A phenylalanine on a strand of the target, a GIY-YIG domain-containing protein from a Marinilabiliales bacterium, lay at the heart of a site flanked by helices. The binder was a nanobody, numbered here sequentially along its chain. All structures and binding effects below came from prediction, and none was measured.

Target: MKTMYVYILQCNDSTYYTGVTNDIERRLAEHSSGVNKTCYTYKRRPVKLLFFESYSDAVIAIEYEKKIKRWSRRKKEALIKGEYESLPKLSKKHFKS

Starting nanobody: QVQLQESGGGLVQPGGSLRLSCAASGTVSEFYIMGWYRQAPGKERELVASIQNNGRAKYAESVEGRFTISRDNVKNTLYLQMNSLKPEDTAMYYCRDLSTLSWGQGTQVTVSS

Predicted starting complex, target first:
Amino acid sequence: MKTMYVYILQCNDSTYYTGVTNDIERRLAEHSSGVNKTCYTYKRRPVKLLFFESYSDAVIAIEYEKKIKRWSRRKKEALIKGEYESLPKLSKKHFKS
Amino acid sequence: QVQLQESGGGLVQPGGSLRLSCAASGTVSEFYIMGWYRQAPGKERELVASIQNNGRAKYAESVEGRFTISRDNVKNTLYLQMNSLKPEDTAMYYCRDLSTLSWGQGTQVTVSS
Repeated sequence: MKTMYVYILQCNDSTYYTGVTNDIERRLAEHSSGVNKTCYTYKRRPVKLLFFESYSDAVIAIEYEKKIKRWSRRKKEALIKGEYESLPKLSKKHFKS
Repeated sequence: QVQLQESGGGLVQPGGSLRLSCAASGTVSEFYIMGWYRQAPGKERELVASIQNNGRAKYAESVEGRFTISRDNVKNTLYLQMNSLKPEDTAMYYCRDLSTLSWGQGTQVTVSS
């Protein structure tokens, strides 16, 4: 069982990128250095890490990444700011503690 | 573009307390994540605590219950309250902007009788 991280980056064009990884610092460094030229973030560097959350279950982490990825800009910003009342019930559950 | 300056390190007896500060200046993101790292002689730099803009904090197991990370978003200052200090807490402590992976210069903490 390995810790997984769901994270949100802000790109240079002010768009958001949502991802999941087992090593947040390595992945942020990879995004920033541009190791993957086909990645959404490659042409939108520099990027900034605005949010991350850890999960002990990889299946749960992947499920949440997929859900958060589809959220509107407003919902992602609410998550980043900790304004949980405006978020879907599932997300409120994860961010109360 | 972010410049980080630590302060508050020093010599303290076992069981004592210190409060570290990190002033952030330059271009500071509205939503940023900050952390404290430490490096003891001959060891790798390790994450001690992190705090996100939403106030969520996380701690290394070795310091949980003794250290408290906090931030003042008006002053753009990060704090680490260190209580019940032990000799093994002796290290250079670094402030870090985790949003951009930028480092501060460090402040020495020495816990010795």

Initially, binder Ile33 lay against the target strand from Leu49 to Phe52, while binder Tyr37 and Arg96 made a hydrogen bond and a salt bridge, respectively, to target Glu25. Each round altered the parent, the best design so far.

In round 1, Q52F+R56Y+L101M ranked lower than the parent. In CDR2, Gln52 had hydrogen-bonded to the backbone of target Phe52, and Arg56 had paired with target Glu53. In CDR3, Leu101 had rested against target Leu28 and Ala29. The variant could not be placed reliably, perhaps because phenylalanine cannot replace glutamine's hydrogen bond.

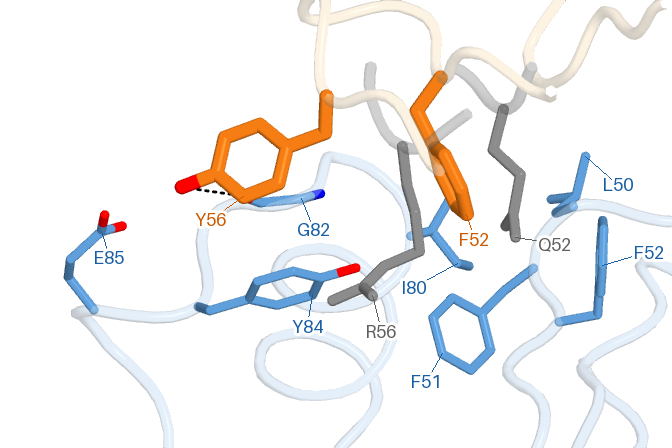
R56Y and Q52F near target Phe51, Phe52 and Tyr84, with old side chains gray, new ones orange and target residues blue. Only one of the repeated predictions is pictured each time, with dashes for its possible hydrogen bonds; the text counts only contacts that most of the models share.

Round 2, T100Y+L101W, was predicted to bind more weakly. In CDR3, Thr100 had only grazed target Lys48. The new pose was uncertain, but two large rings may have crowded the helix face that leucine had fitted.

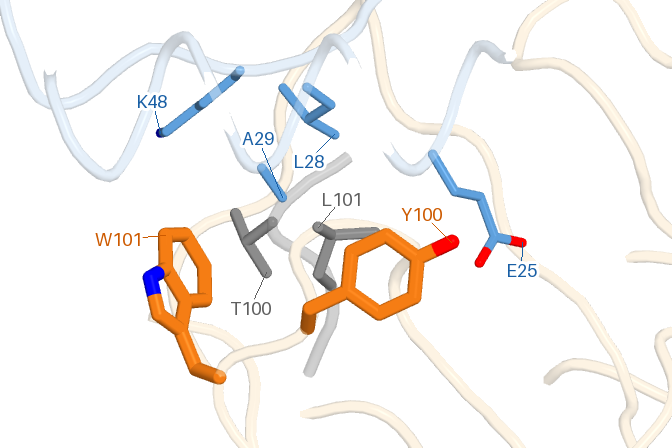
L101W and T100Y, overlaid on the parent's pose, near target Leu28, Ala29 and Lys48.

With I33L+Q52V+N54Y in round 3, the modelled interface deteriorated and no dependable pose emerged. Leucine altered the shape of CDR1's contact with the target strand, valine lacked Gln52's amide, and tyrosine added bulk where CDR2's Asn54 had skimmed target Tyr84 and its neighbors. Any of these could have contributed.

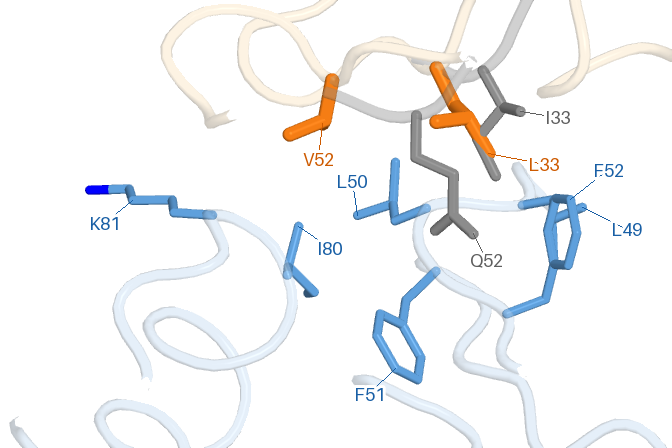
I33L and Q52V beside target Leu49 to Phe52.

Round 4, S50W+Q52I+S99I, ranked far lower. Ser50 in CDR2 had made no lasting contact, but Ser99 in CDR3 had bonded to the backbone of target Leu49 through both its own backbone and its side chain. The variant's placement was unresolved, though neither isoleucine could supply a side-chain hydrogen bond.

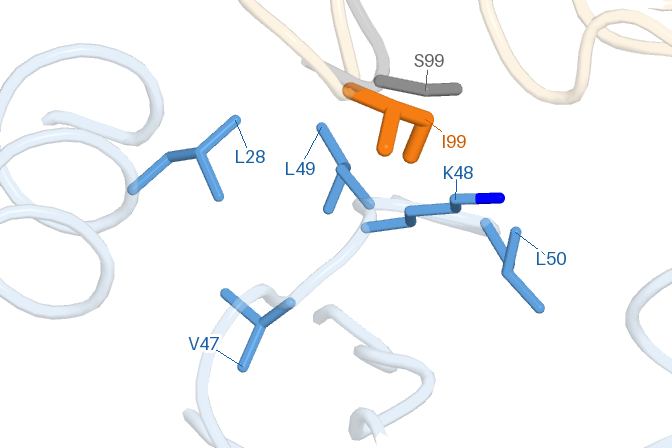
S99I, overlaid on the parent's pose, near target Lys48, Leu49 and Leu50.

N54P+S99A, in round 5, was inferior by the score and left the binding geometry in doubt. Alanine removed Ser99's hydroxyl without adding bulk, which suggested that the hydroxyl mattered. However, proline may also have distorted CDR2.

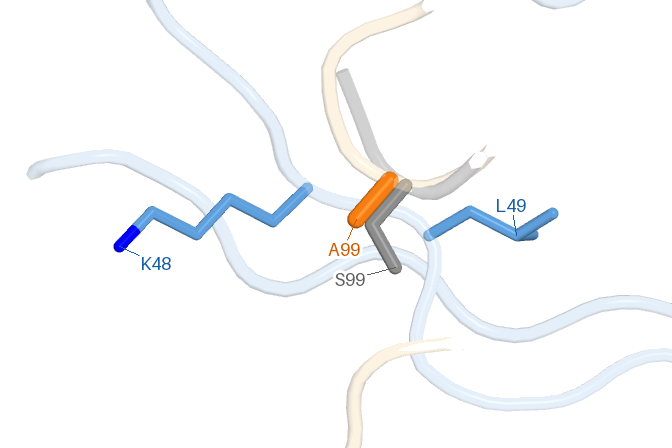
S99A beside target Lys48 and Leu49.

Round 6, S50D+N54M+L98F, was predicted to destabilize the complex greatly. Leu98 in CDR3 had lightly brushed target Glu25, Leu28 and Leu49. None of the replaced residues had made a firm contact and the variant had no trustworthy pose, so contacts did not explain the loss.

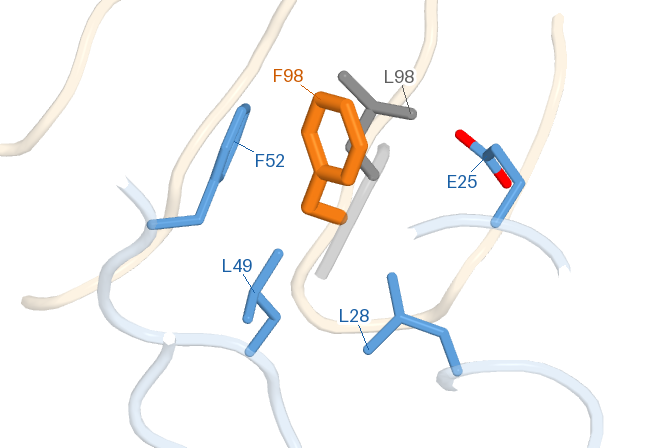
L98F near target Glu25, Leu28, Leu49 and Phe52.

The modelled interface deteriorated sharply in round 7 with I33R+R56H+L98I, and the nanobody's position became uncertain. Arginine put a long, charged side chain where Ile33 had met a hydrophobic stretch of the target, a plausible cause. Histidine was also unlikely to preserve the salt bridge to target Glu53.

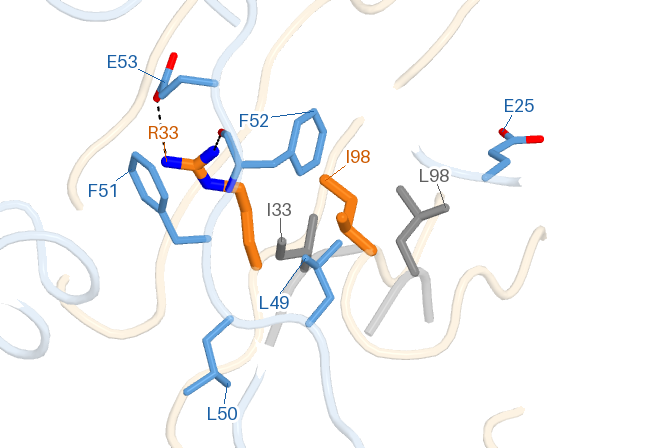
I33R and L98I near target Glu25 and Leu49 to Phe52.

Round 8, F31L+R56N+L101Q, ranked about level with the parent, which was retained. Phe31 in CDR1 had touched target Leu50, Ile80 and Lys81, whereas leucine made no persistent contact. Asn56 replaced the salt bridge to target Glu53 with a hydrogen bond and lost the bond to the backbone of target Phe95. Gln101 only skimmed the target helix. Binder Asn54 gained a hydrogen bond to target Tyr84, possibly offsetting these losses.

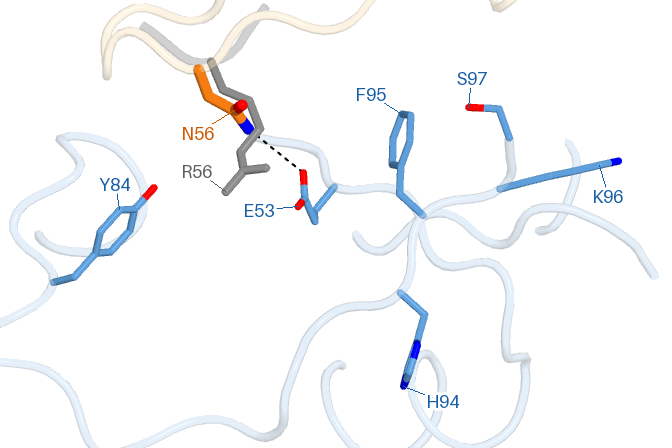
R56N near target Glu53, Tyr84 and Phe95.

Round 9, F31I+N54S+T100P, was predicted to bind more weakly, with no convincing pose. It removed Phe31's ring, shortened the side chain near target Tyr84 and introduced proline directly after binder Ser99. That proline may have disturbed the backbone pairing with target Leu49.

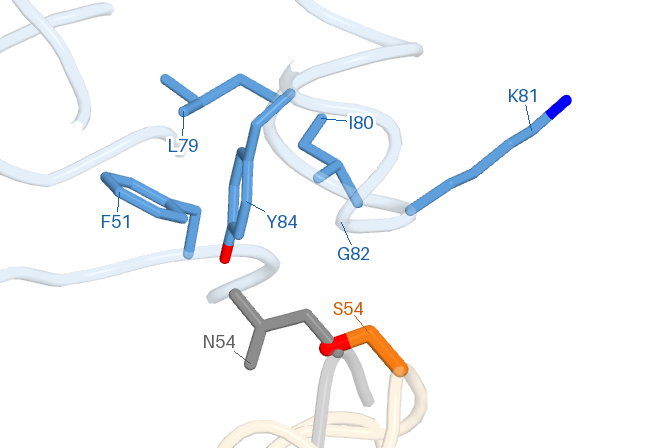
N54S near target Phe51, Ile80 and Tyr84.

N53S+L101I ranked lower in round 10. Asn53 in CDR2 had made only marginal contact with target Ile80. Isoleucine branches closer to the backbone than leucine and may have fitted target Leu28 and Ala29 less well, but the pose was too uncertain to tell.

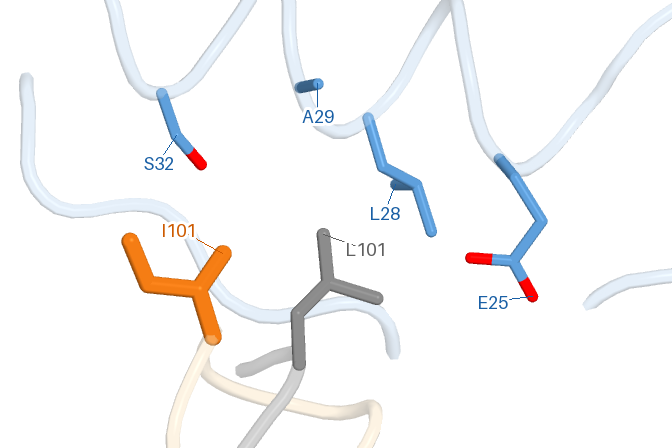
L101I near target Glu25, Leu28 and Ala29.

Round 11, N53L+R56Q, was predicted to bind more tightly and became the parent. Leu53 settled against target Lys81, whose long hydrocarbon stem can suit a nonpolar partner. Gln56 reached target Glu53 with a hydrogen bond in place of the salt bridge, and the bond to target Phe95 disappeared. Binder Tyr32 also gained contact with target Ile80. Better packing may have driven the gain, although neither substitution was tested alone.

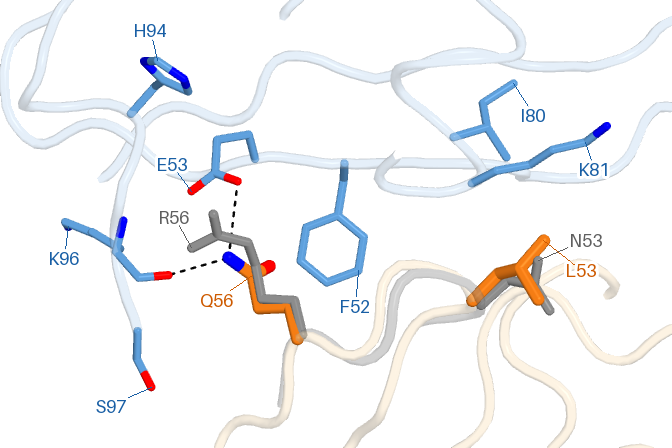
R56Q and N53L near target Glu53, Ile80 and Lys81.

In round 12, Q52A+L98N+S99Y was far inferior by the score and could not be positioned with confidence. Alanine removed the amide that had bonded to target Phe52, asparagine made position 98 polar, and tyrosine put a large ring in Ser99's place beside target Leu49. Both hydrogen-bonding sites on the strand were probably disrupted.

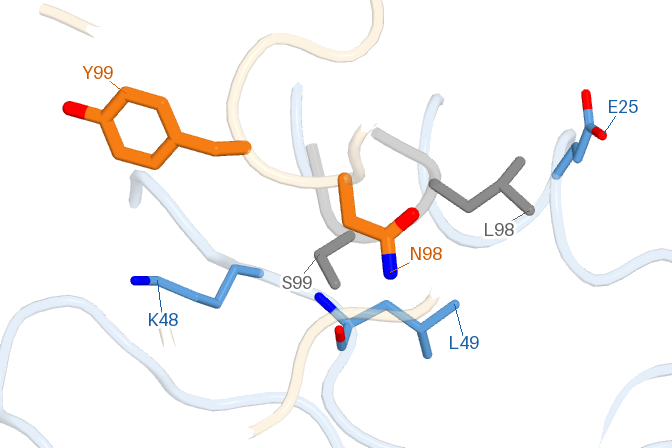
S99Y and L98N, overlaid on the parent's pose, near target Glu25, Lys48 and Leu49.

Round 13, Y32F+Q56P, was predicted to bind much more weakly. Tyr32 in CDR1 had lain against target Lys48, Leu50 and Ile80, and phenylalanine kept its ring. No reliable pose was available, but proline seemed the likelier problem, since it restricts the backbone and cannot donate a hydrogen bond to target Glu53.

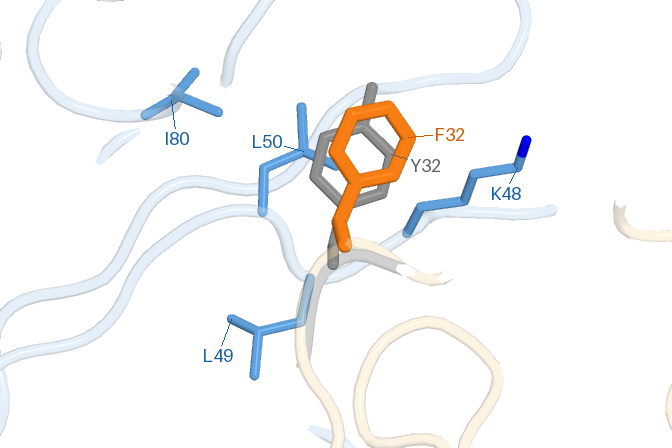
Y32F near target Lys48, Leu50 and Ile80.

Q52Y+S99N ranked much lower in round 14, with its placement unsettled. Both new side chains can form hydrogen bonds, so polarity alone appeared insufficient. Reaching the backbone of target Phe52 and Leu49 may have required the particular length and shape of glutamine and serine.

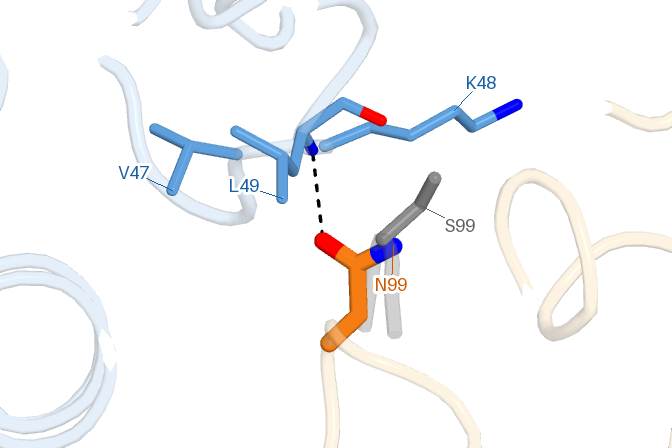
S99N beside target Val47, Lys48 and Leu49.

Round 15, L53F+S99I+L101D, was predicted to destabilize the complex severely and gave no credible pose. Phenylalanine enlarged the side chain facing target Lys81, and isoleucine again removed Ser99's hydroxyl. Aspartate placed a negative charge where Leu101 had touched target Glu25, Leu28 and Ala29, which could have caused repulsion.

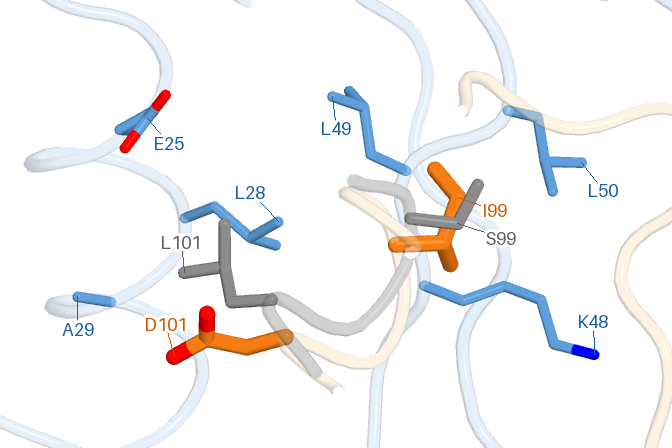
S99I and L101D, overlaid on the parent's pose, near target Glu25, Leu28 and Leu49.

With F31L+K58R+L98I in round 16, the modelled interface improved, and the variant became the parent. In CDR2, Arg58 kept Lys58's hydrogen bond to target Ser54 and added contact with target Phe52, whose ring can accommodate a flat guanidinium group. Position 31 lacked stable contact before and after, and Ile98 remained as peripheral as leucine. Binder Thr100 moved into closer contact with target Lys48. Arginine offered the clearest explanation, though its effect was not isolated.

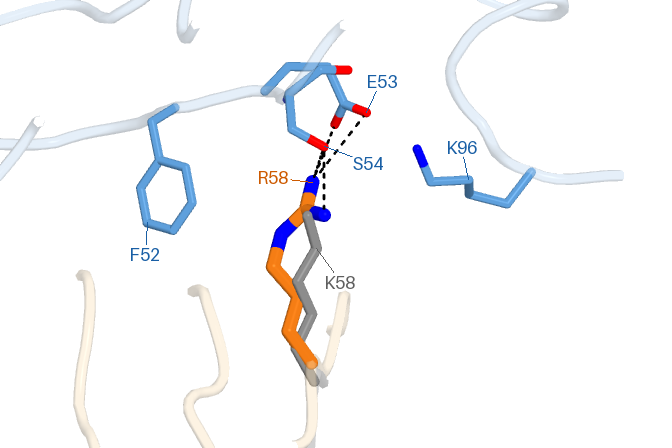
K58R near target Phe52, Glu53 and Ser54.

The best design overall carried F31L+N53L+R56Q+K58R+L98I, from rounds 11 and 16. It ranked far higher than the start and had a confidently predicted interface.

Final nanobody: QVQLQESGGGLVQPGGSLRLSCAASGTVSELYIMGWYRQAPGKERELVASIQLNGQARYAESVEGRFTISRDNVKNTLYLQMNSLKPEDTAMYYCRDISTLSWGQGTQVTVSS

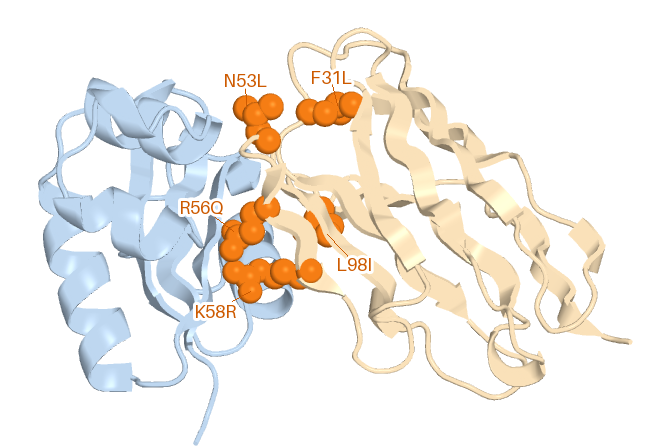
The final complex, with the target pale blue, the binder pale orange and side chains that differ from the start as orange spheres.

The predictions favored a binder that covered target Leu49 to Phe52 with hydrophobic Ile33 and bonded to that strand's backbone through Gln52 and small, polar Ser99. Every variant that replaced one of these three ranked lower, although always alongside other substitutions. Binder Tyr37 and Arg96, never varied, supplied polar partners for target Glu25, with nonpolar Leu101 against the same helix.

Around that core, the models favored an aromatic Tyr32 near target Ile80, leucine at binder position 53 against target Lys81, and arginine at 58 against target Phe52. Neutral amides at binder positions 54 and 56 served target Tyr84 and Glu53, so a salt bridge to Glu53 appeared dispensable, as did the ring at binder position 31. With the same caution about combined substitutions, the predictions argued against charge at binder position 33, an acid or large ring at 101, bulk at 99, and proline at 54, 56 or 100.